Biochemist: What is the target, and where does the binder sit? I have these sequences.

Target: MEKTEENLRTYTVNFASQVKDGLITPEDVISYLQSKMKVKNCLKIAAREISFKDNASAIDIVSKEGNIKKRNMKLYLKRYLRTKSLSNFIKVSGDNKDGFSFVYINAVDDAEE

Starting minibinder: SAELLNRFLDLLERSPRNRTRLRTILRRNGFRVKAGDPDDDRAMQIFFRSYLRYFRSGGSAAAPYSREQFSAVLDELAQ

This is the structural model for those sequences.
Amino acid sequence: MEKTEENLRTYTVNFASQVKDGLITPEDVISYLQSKMKVKNCLKIAAREISFKDNASAIDIVSKEGNIKKRNMKLYLKRYLRTKSLSNFIKVSGDNKDGFSFVYINAVDDAEE
Amino acid sequence: SAELLNRFLDLLERSPRNRTRLRTILRRNGFRVKAGDPDDDRAMQIFFRSYLRYFRSGGSAAAPYSREQFSAVLDELAQ
């Protein structure tokens, strides 16, 4: 058996709350990542080797294992929020696997006032 | 939509002093902001979270703050 796509890694980024609130769209996140993400320090290689899936309230980012380290994926997402002036209000939360979520900072405090 | 919230974000980016003015402007427009709380980040969170609660409620009359109060804050920040 010939394996051509062995060891793919998928990052999932969930921002359902922000889509519902009208602050973020999957299309905008994907466009940003396509303009910034590199593989082997090359945008053209990244364009060939990274796939994006629009799941309406989330996206999947698919590439070969090793092309994108989880730490670097988190940095790309933090930079995205900064370009939207949202970094003071939304943080990137990573799980123990390959999932990320955009989470509102201090979401509980207004309920106590 | 988040039109008022996007305007808020733009006003904060446009002038660094808007962050320091926000607490006083909130209080002038009926927002509950603790006296003696100097935290500019807290003021930004109060506006942001209060507007999201208002927006998610569909602008309910039971919400703590009205659309007019949010607009008034933004109008003062723009001055």
């Amino acid at each position: 058996m010939e394996k051509t796509e062995e060891n793919l890694r998928t990052y999932t980024v969930n921002f359902a709350s922000q889509v519902k609130d009208g602050l973020i769209t999957p299309e905008d996140v994907i466009s940003y990542l396509q303009s910034k993400m590199k593989v082997k320090n090359c945008l053209k290689i990244a364009a060939r080797e990274i796939s994006f899936k629009d799941n309406a309230s989330a996206i999947d980012i698919v590439s070969k294992e090793g092309n994108i380290k989880k730490r670097n994926m988190k940095l790309y997402l933090k930079r995205y929020l900064r370009t939207k002036s949202l970094s003071n209000f939304i943080k990137v939360s990573g799980d123990n696997k390959d999932g990320f979520s955009f989470v509102y900072i201090n979401a509980v405090d207004d309920a106590e006032e | 939509s988040a039109e008022l919230l996007n305007r808020f974000l733009d006003l904060l980016e446009r002038s660094p002093r808007n962050r320091t003015r926000l607490r006083t402007i909130l209080r002038r427009n009926g927002f509950r902001v603790k006296a003696g709380d100097p935290d500019d980040d807290r003021a930004m969170q109060i506006f942001f979270r209060s507007y999201l609660r208002y927006f998610r409620s569909g602008g309910s009359a039971a919400a703590p703050y009205s659309r007019e109060q949010f607009s008034a804050v933004l109008d003062e920040l723009a001055q």

Structural biologist: The target is ribosomal protein L22e from Opisthokonta. Helices 1 and 3 of the 79-residue binder cover a hydrophobic patch of target L23, L86, F89 and Y104, bordered by target D21, R82, N88 and the loop from I105 to D109. All structures and outcomes here are computed predictions, not measurements.

Biochemist: The first trial edits the binder with R49D+R56N. What do those arginines touch?

Structural biologist: R49 lies against target N106 and forms a salt bridge with target D110, while R56 pairs with target D21. Predicted binding is weaker, so the starting design remains the baseline. D49 meets target A107, N56 hydrogen-bonds to target D21, and the binder shifts. Losing positive charge beside acidic partners probably hurts.

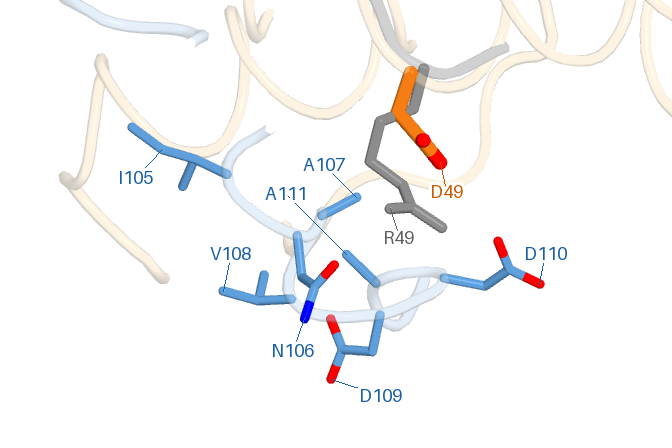
Binder edit R49D near target N106, A107 and D110, with the old side chain gray, the new one orange and target residues blue. Here and below, any dashes link polar atoms that lie close in one sampled model; only those that persist from model to model count as bonds in the text.

Biochemist: What about L5D+F48L?

Structural biologist: L5 rests on target L23, and F48 on target F89 and Y104. The calculation strongly disfavors the pair and yields no reliable complex. Burying a carboxylate or removing an aromatic ring could each spoil this hydrophobic contact.

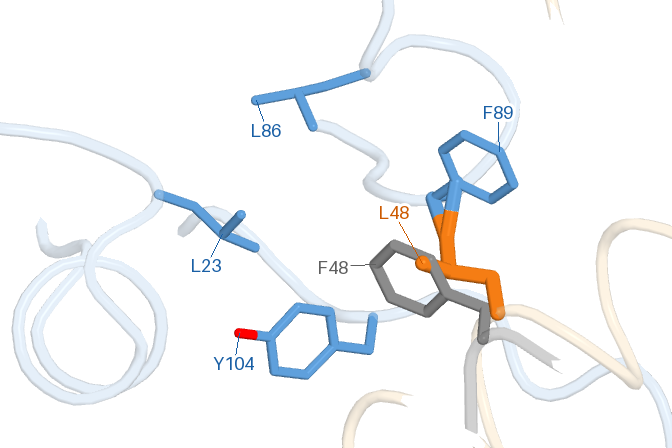
F48L among target L23, L86, F89 and Y104.

Biochemist: How does L12I+F48Y fare?

Structural biologist: L12 only grazes target F89, while F48 sits against target F89 and Y104. Predicted binding is far weaker, with no dependable placement. The added hydroxyl may be costly to bury, or the beta-branched isoleucine may disturb helix 1.

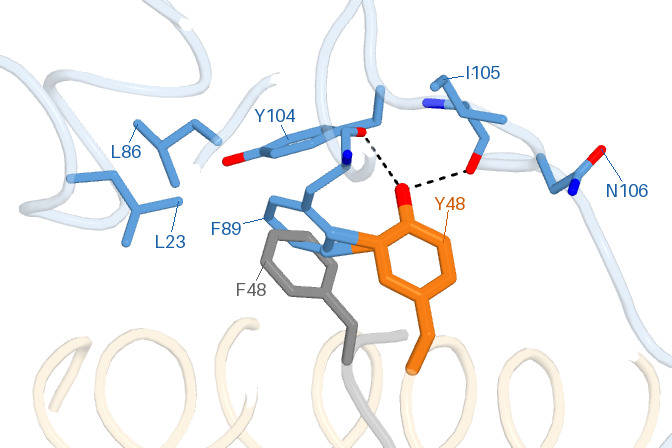
F48Y beside target L86, F89 and Y104.

Biochemist: And R53Y+F55R?

Structural biologist: R53 brushes target D110, and F55 leans on target D21. Predicted binding is essentially unchanged, and the baseline stays. Y53 finds no lasting partner, while R55 hydrogen-bonds to the backbone of target D21, suggesting that position 55 need not be aromatic.

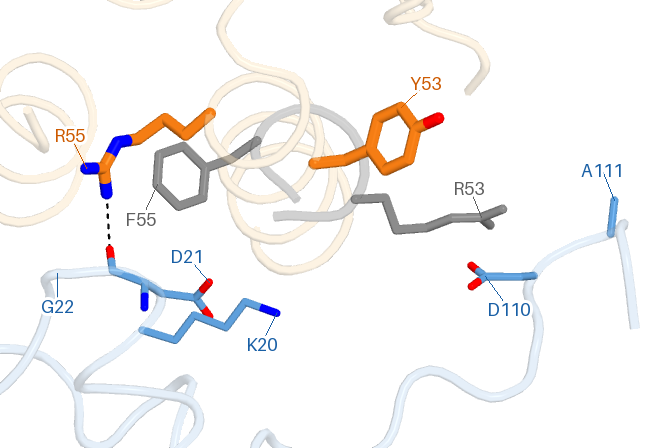
R53Y+F55R with target D21 and D110.

Biochemist: What happens with L12M+R56K?

Structural biologist: L12 is at the fringe of target F89, and R56 pairs with target D21. The edits are predicted to be severely damaging, leaving the binding mode uncertain. Lysine keeps the charge, so arginine's reach and hydrogen-bond geometry may matter, unless methionine is responsible.

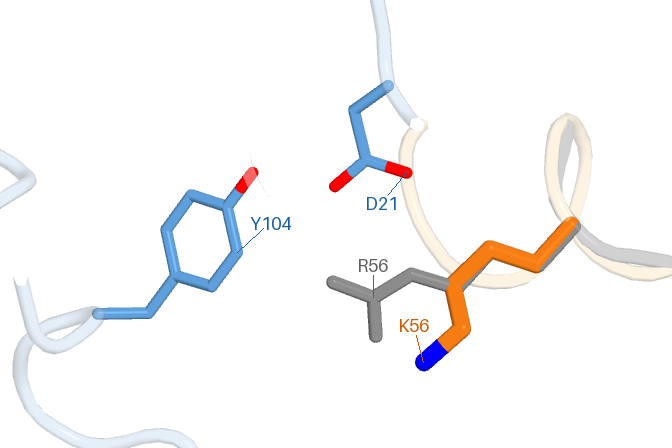
R56K near target D21 and Y104, with the variant overlaid on the earlier design's pose.

Biochemist: What about R42D+R56H?

Structural biologist: R42 has no regular partner, whereas R56 has its salt bridge to target D21. This trial is disfavored by the calculation. D42 makes no steady contact either, and H56 hydrogen-bonds to target D21. A mostly neutral histidine probably cannot replace the ionic attraction.

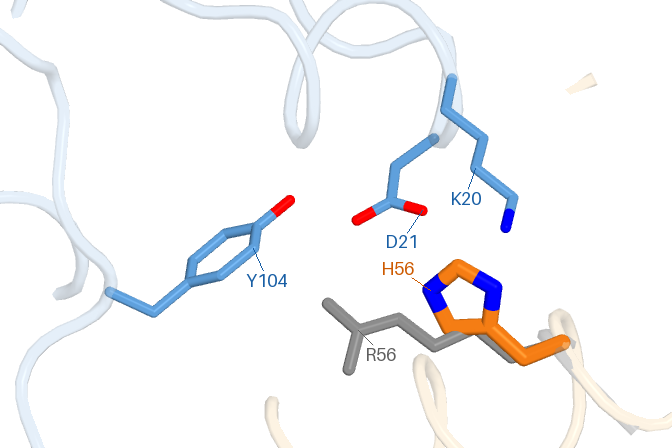
R56H beside target K20, D21 and Y104.

Biochemist: And L9E+R49D?

Structural biologist: L9 nestles against target L86 and F89, and R49 reaches target N106 and D110. Predicted binding is much weaker, and no convincing arrangement emerges. One new carboxylate would face hydrophobic residues and the other an acidic stretch, so either could be costly.

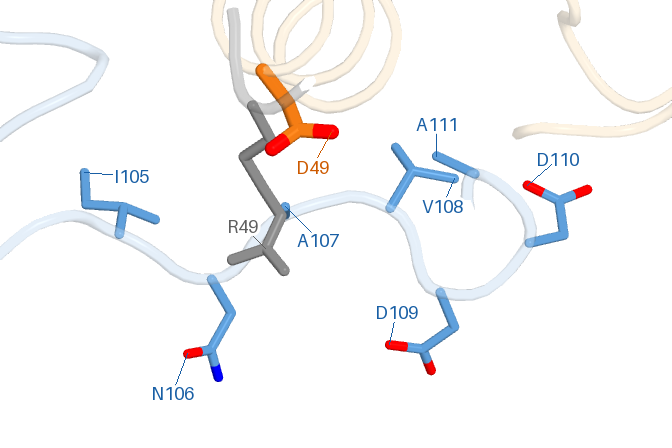
R49D along the target segment from I105 to A111.

Biochemist: What does M44Q+F55M do?

Structural biologist: M44 contacts target F89, and F55 contacts target D21. The pair is favored by the calculation and becomes the baseline. Q44 and M55 keep those same partners, while binder R53 gains a salt bridge to target D109. That may help, but the contacts do not show which edit matters.

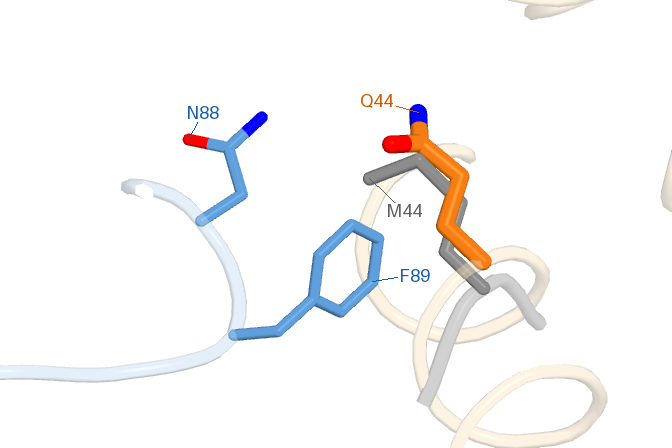
M44Q beside target N88 and F89.

Biochemist: On that baseline, how does F48Y+R53L fare?

Structural biologist: F48 touches target L86, F89 and Y104, and R53 pairs with target D109. Predicted binding is far weaker. Y48 keeps the same neighbors, but L53 loses the salt bridge and binder L9 parts from target L86. Binder D37 also comes near the like-charged target D110. The hydroxyl may unsettle the central packing, despite a new hydrogen bond from binder Q44 to target N88.

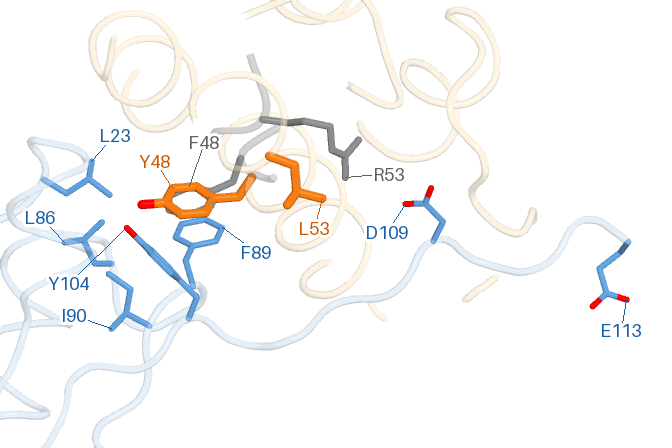
F48Y+R53L with target L86, F89, Y104 and D109.

Biochemist: What about A2K+F48I?

Structural biologist: A2 skims target D21, G22 and L23, while F48 occupies the hydrophobic patch. The calculation heavily disfavors this trial and cannot place the binder reliably. Isoleucine is hydrophobic but may lack the flat surface that suits the target's aromatic rings.

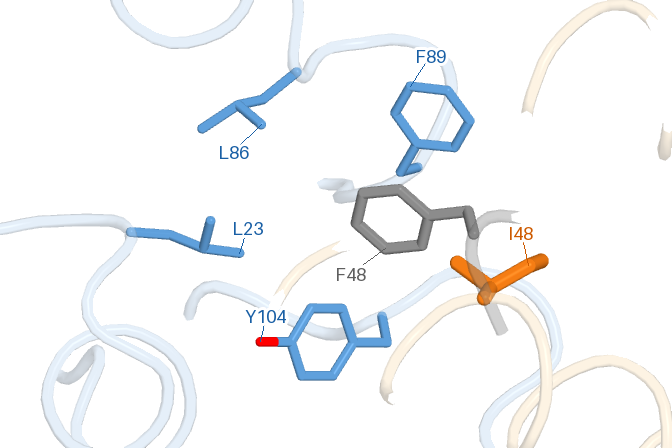
F48I among target L23, L86, F89 and Y104.

Biochemist: And L5I+R32K?

Structural biologist: L5 rests on target L23, and R32, in a binder loop, pairs with target E112. The edits are predicted to be tolerated, without gain, and are not kept. I5 only brushes target L23, K32 has no steady partner, and binder R53 loses target D109. Those salt bridges appear dispensable.

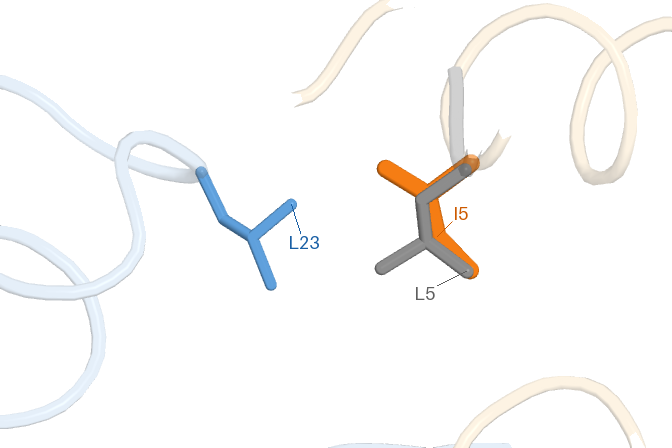
L5I beside target L23.

Biochemist: What happens with F48Y+L52F?

Structural biologist: F48 lies in the hydrophobic patch, and L52, a helical turn away, touches target D21 and Y104. The pair is predicted to be very damaging, with no trustworthy complex. Enlarging both side chains may crowd target Y104.

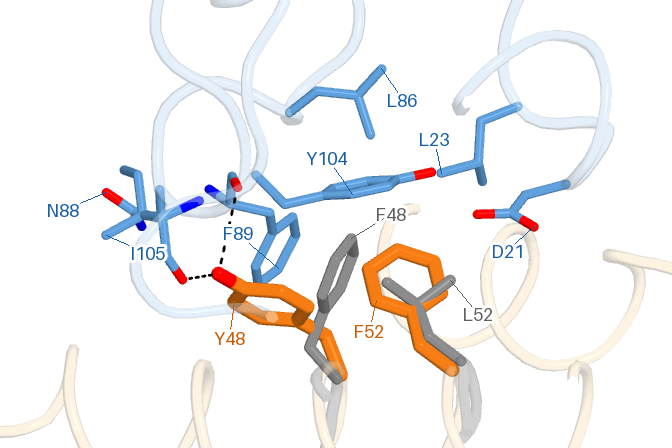
F48Y+L52F with target D21, F89 and Y104.

Biochemist: How about Q45L+F48I?

Structural biologist: Q45 hydrogen-bonds to the backbone of target N88 and, like F48, contacts target F89. Predicted binding is much weaker, and the placement is uncertain. Leucine's side chain cannot make that hydrogen bond, which may compound the loss of the ring.

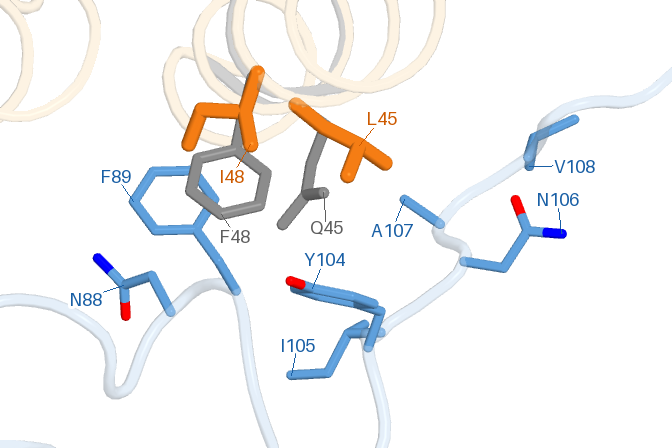
Q45L+F48I near target N88, F89 and Y104, with the variant overlaid on the earlier design's pose.

Biochemist: And R53N+R56E?

Structural biologist: R53 and R56 form salt bridges with target D109 and D21, respectively. This is strongly disfavored by the calculation, which finds no credible binding mode. Both positive charges disappear, and E56 would probably repel target D21.

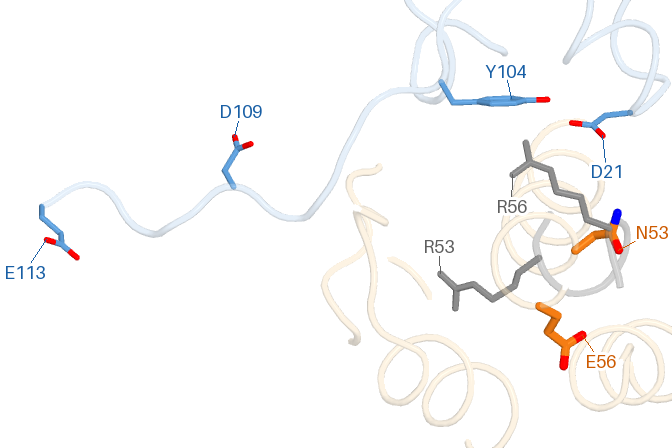
R53N+R56E with target D21, Y104 and D109.

Biochemist: What does F48L+R49D do?

Structural biologist: F48 sits against target L86, F89 and Y104, while R49 now only skirts target Y104, I105 and N106. Predicted binding is far weaker, without a settled complex. Leucine may underfill the patch, and aspartate adds negative charge near the target's acidic tail.

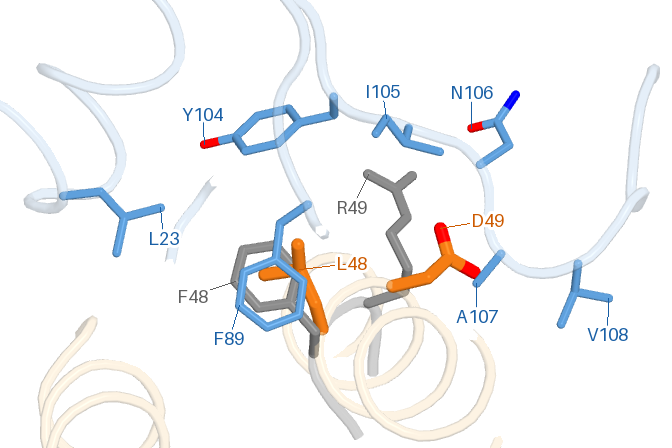
F48L+R49D near target F89, Y104 and N106.

Biochemist: What about A2P+E13K?

Structural biologist: A2 lightly touches target D21, G22 and L23, and E13 grazes target S85 in this baseline. The calculation is about neutral, so neither edit is kept. P2 rests on target G22, K13 brushes target T83 and S85, and binder R53 loses its salt bridge. These positions seem peripheral enough to accept substantial changes.

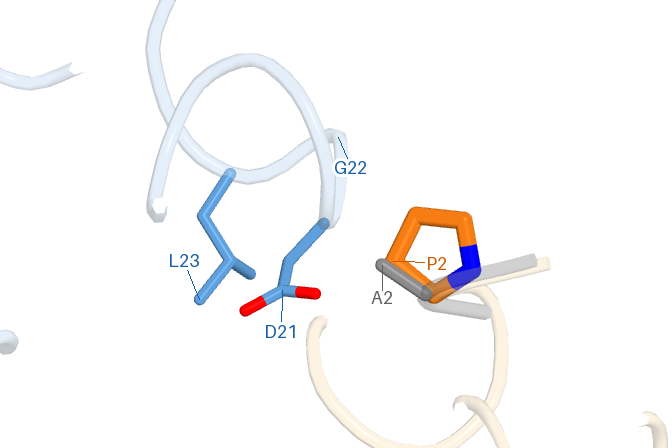
A2P beside target D21, G22 and L23.

Biochemist: And A2S+L52G?

Structural biologist: A2 has those same light contacts, while L52 lies against target D21 and Y104. The edits are predicted to be highly damaging, and no reliable arrangement remains. Glycine removes the packing side chain and may also loosen helix 3.

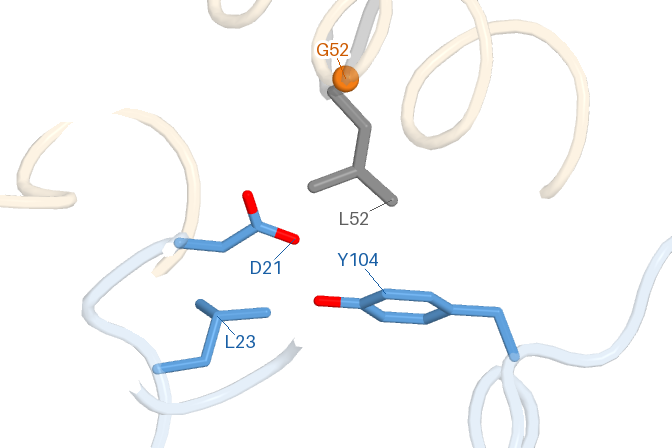
L52G near target D21, L23 and Y104, with the variant overlaid on the earlier design's pose.

Biochemist: How does D41L+Q45R fare?

Structural biologist: D41 has no lasting target contact, while Q45 hydrogen-bonds to the backbone of target N88 and touches target F89. The pair is predicted to be advantageous and becomes the baseline. L41 now lies against target N88. R45 keeps glutamine's contacts and extends to target I105 and A107. The broader packing plausibly outweighs the loss of binder R53's salt bridge.

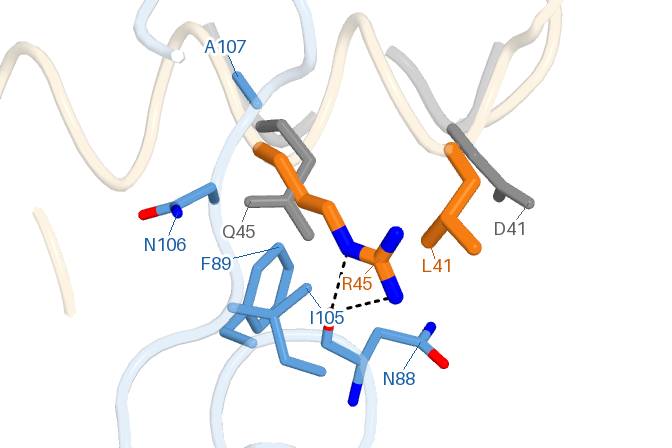
D41L+Q45R with target N88, F89, I105 and A107.

Biochemist: What happens with E13Q+R45Q?

Structural biologist: E13 here forms a salt bridge with target R82 and touches target S85, while R45 spans target N88, F89, I105 and A107. Predicted binding is weaker. Q13 hydrogen-bonds to target S85 but loses the salt bridge, and Q45 gives up target I105 and A107. Since E13K is tolerated in the earlier baseline, the shorter reach at position 45 is the likelier cause, though it is not isolated.

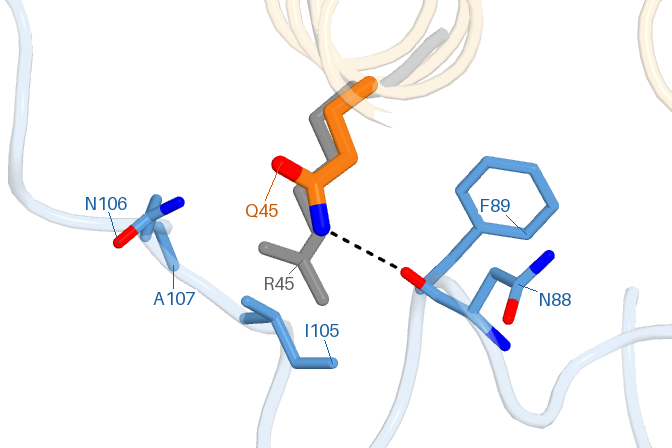
R45Q beside target N88, F89, I105 and A107.

Biochemist: Which design is best overall?

Structural biologist: The one carrying D41L+M44Q+Q45R+F55M, all in helix 3. Its predicted binding is far stronger than the starting design's, and its interface is modelled with confidence.

Final sequence: SAELLNRFLDLLERSPRNRTRLRTILRRNGFRVKAGDPDDLRAQRIFFRSYLRYMRSGGSAAAPYSREQFSAVLDELAQ

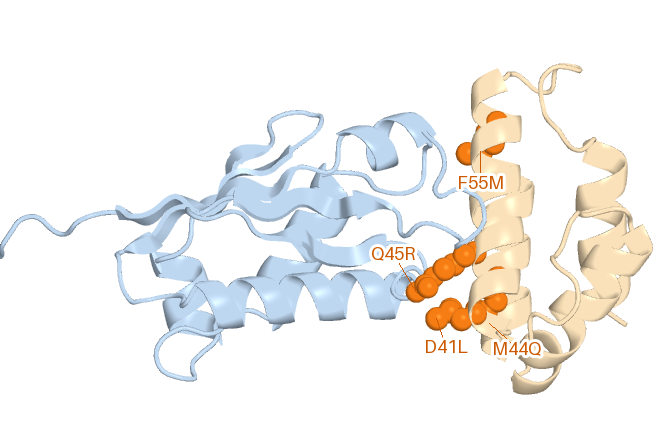
The whole final complex, with the target pale blue, the binder pale orange and side chains that differ from the start as orange spheres.

Biochemist: So what does this target want from a binder?

Structural biologist: The predictions favor a hydrophobic center, with binder F48 against target L86, F89 and Y104, supported by binder L5, F8, L9 and L52. At the rim they favor arginine at binder position 56 to pair with target D21, and arginine at 45 to reach the backbone of target N88 and the loop at target I105 and A107. Binder L41, Q44 and M55 accompany these, while positions 2, 13, 32 and 53 seem more permissive.

They argue against acidic residues at binder positions 5, 9, 49 and 56, and against glycine or phenylalanine at 52. Every trial that replaces binder F48 or R56 is disfavored, even with similar side chains. Because the edits all come in pairs, each single-position preference remains an inference.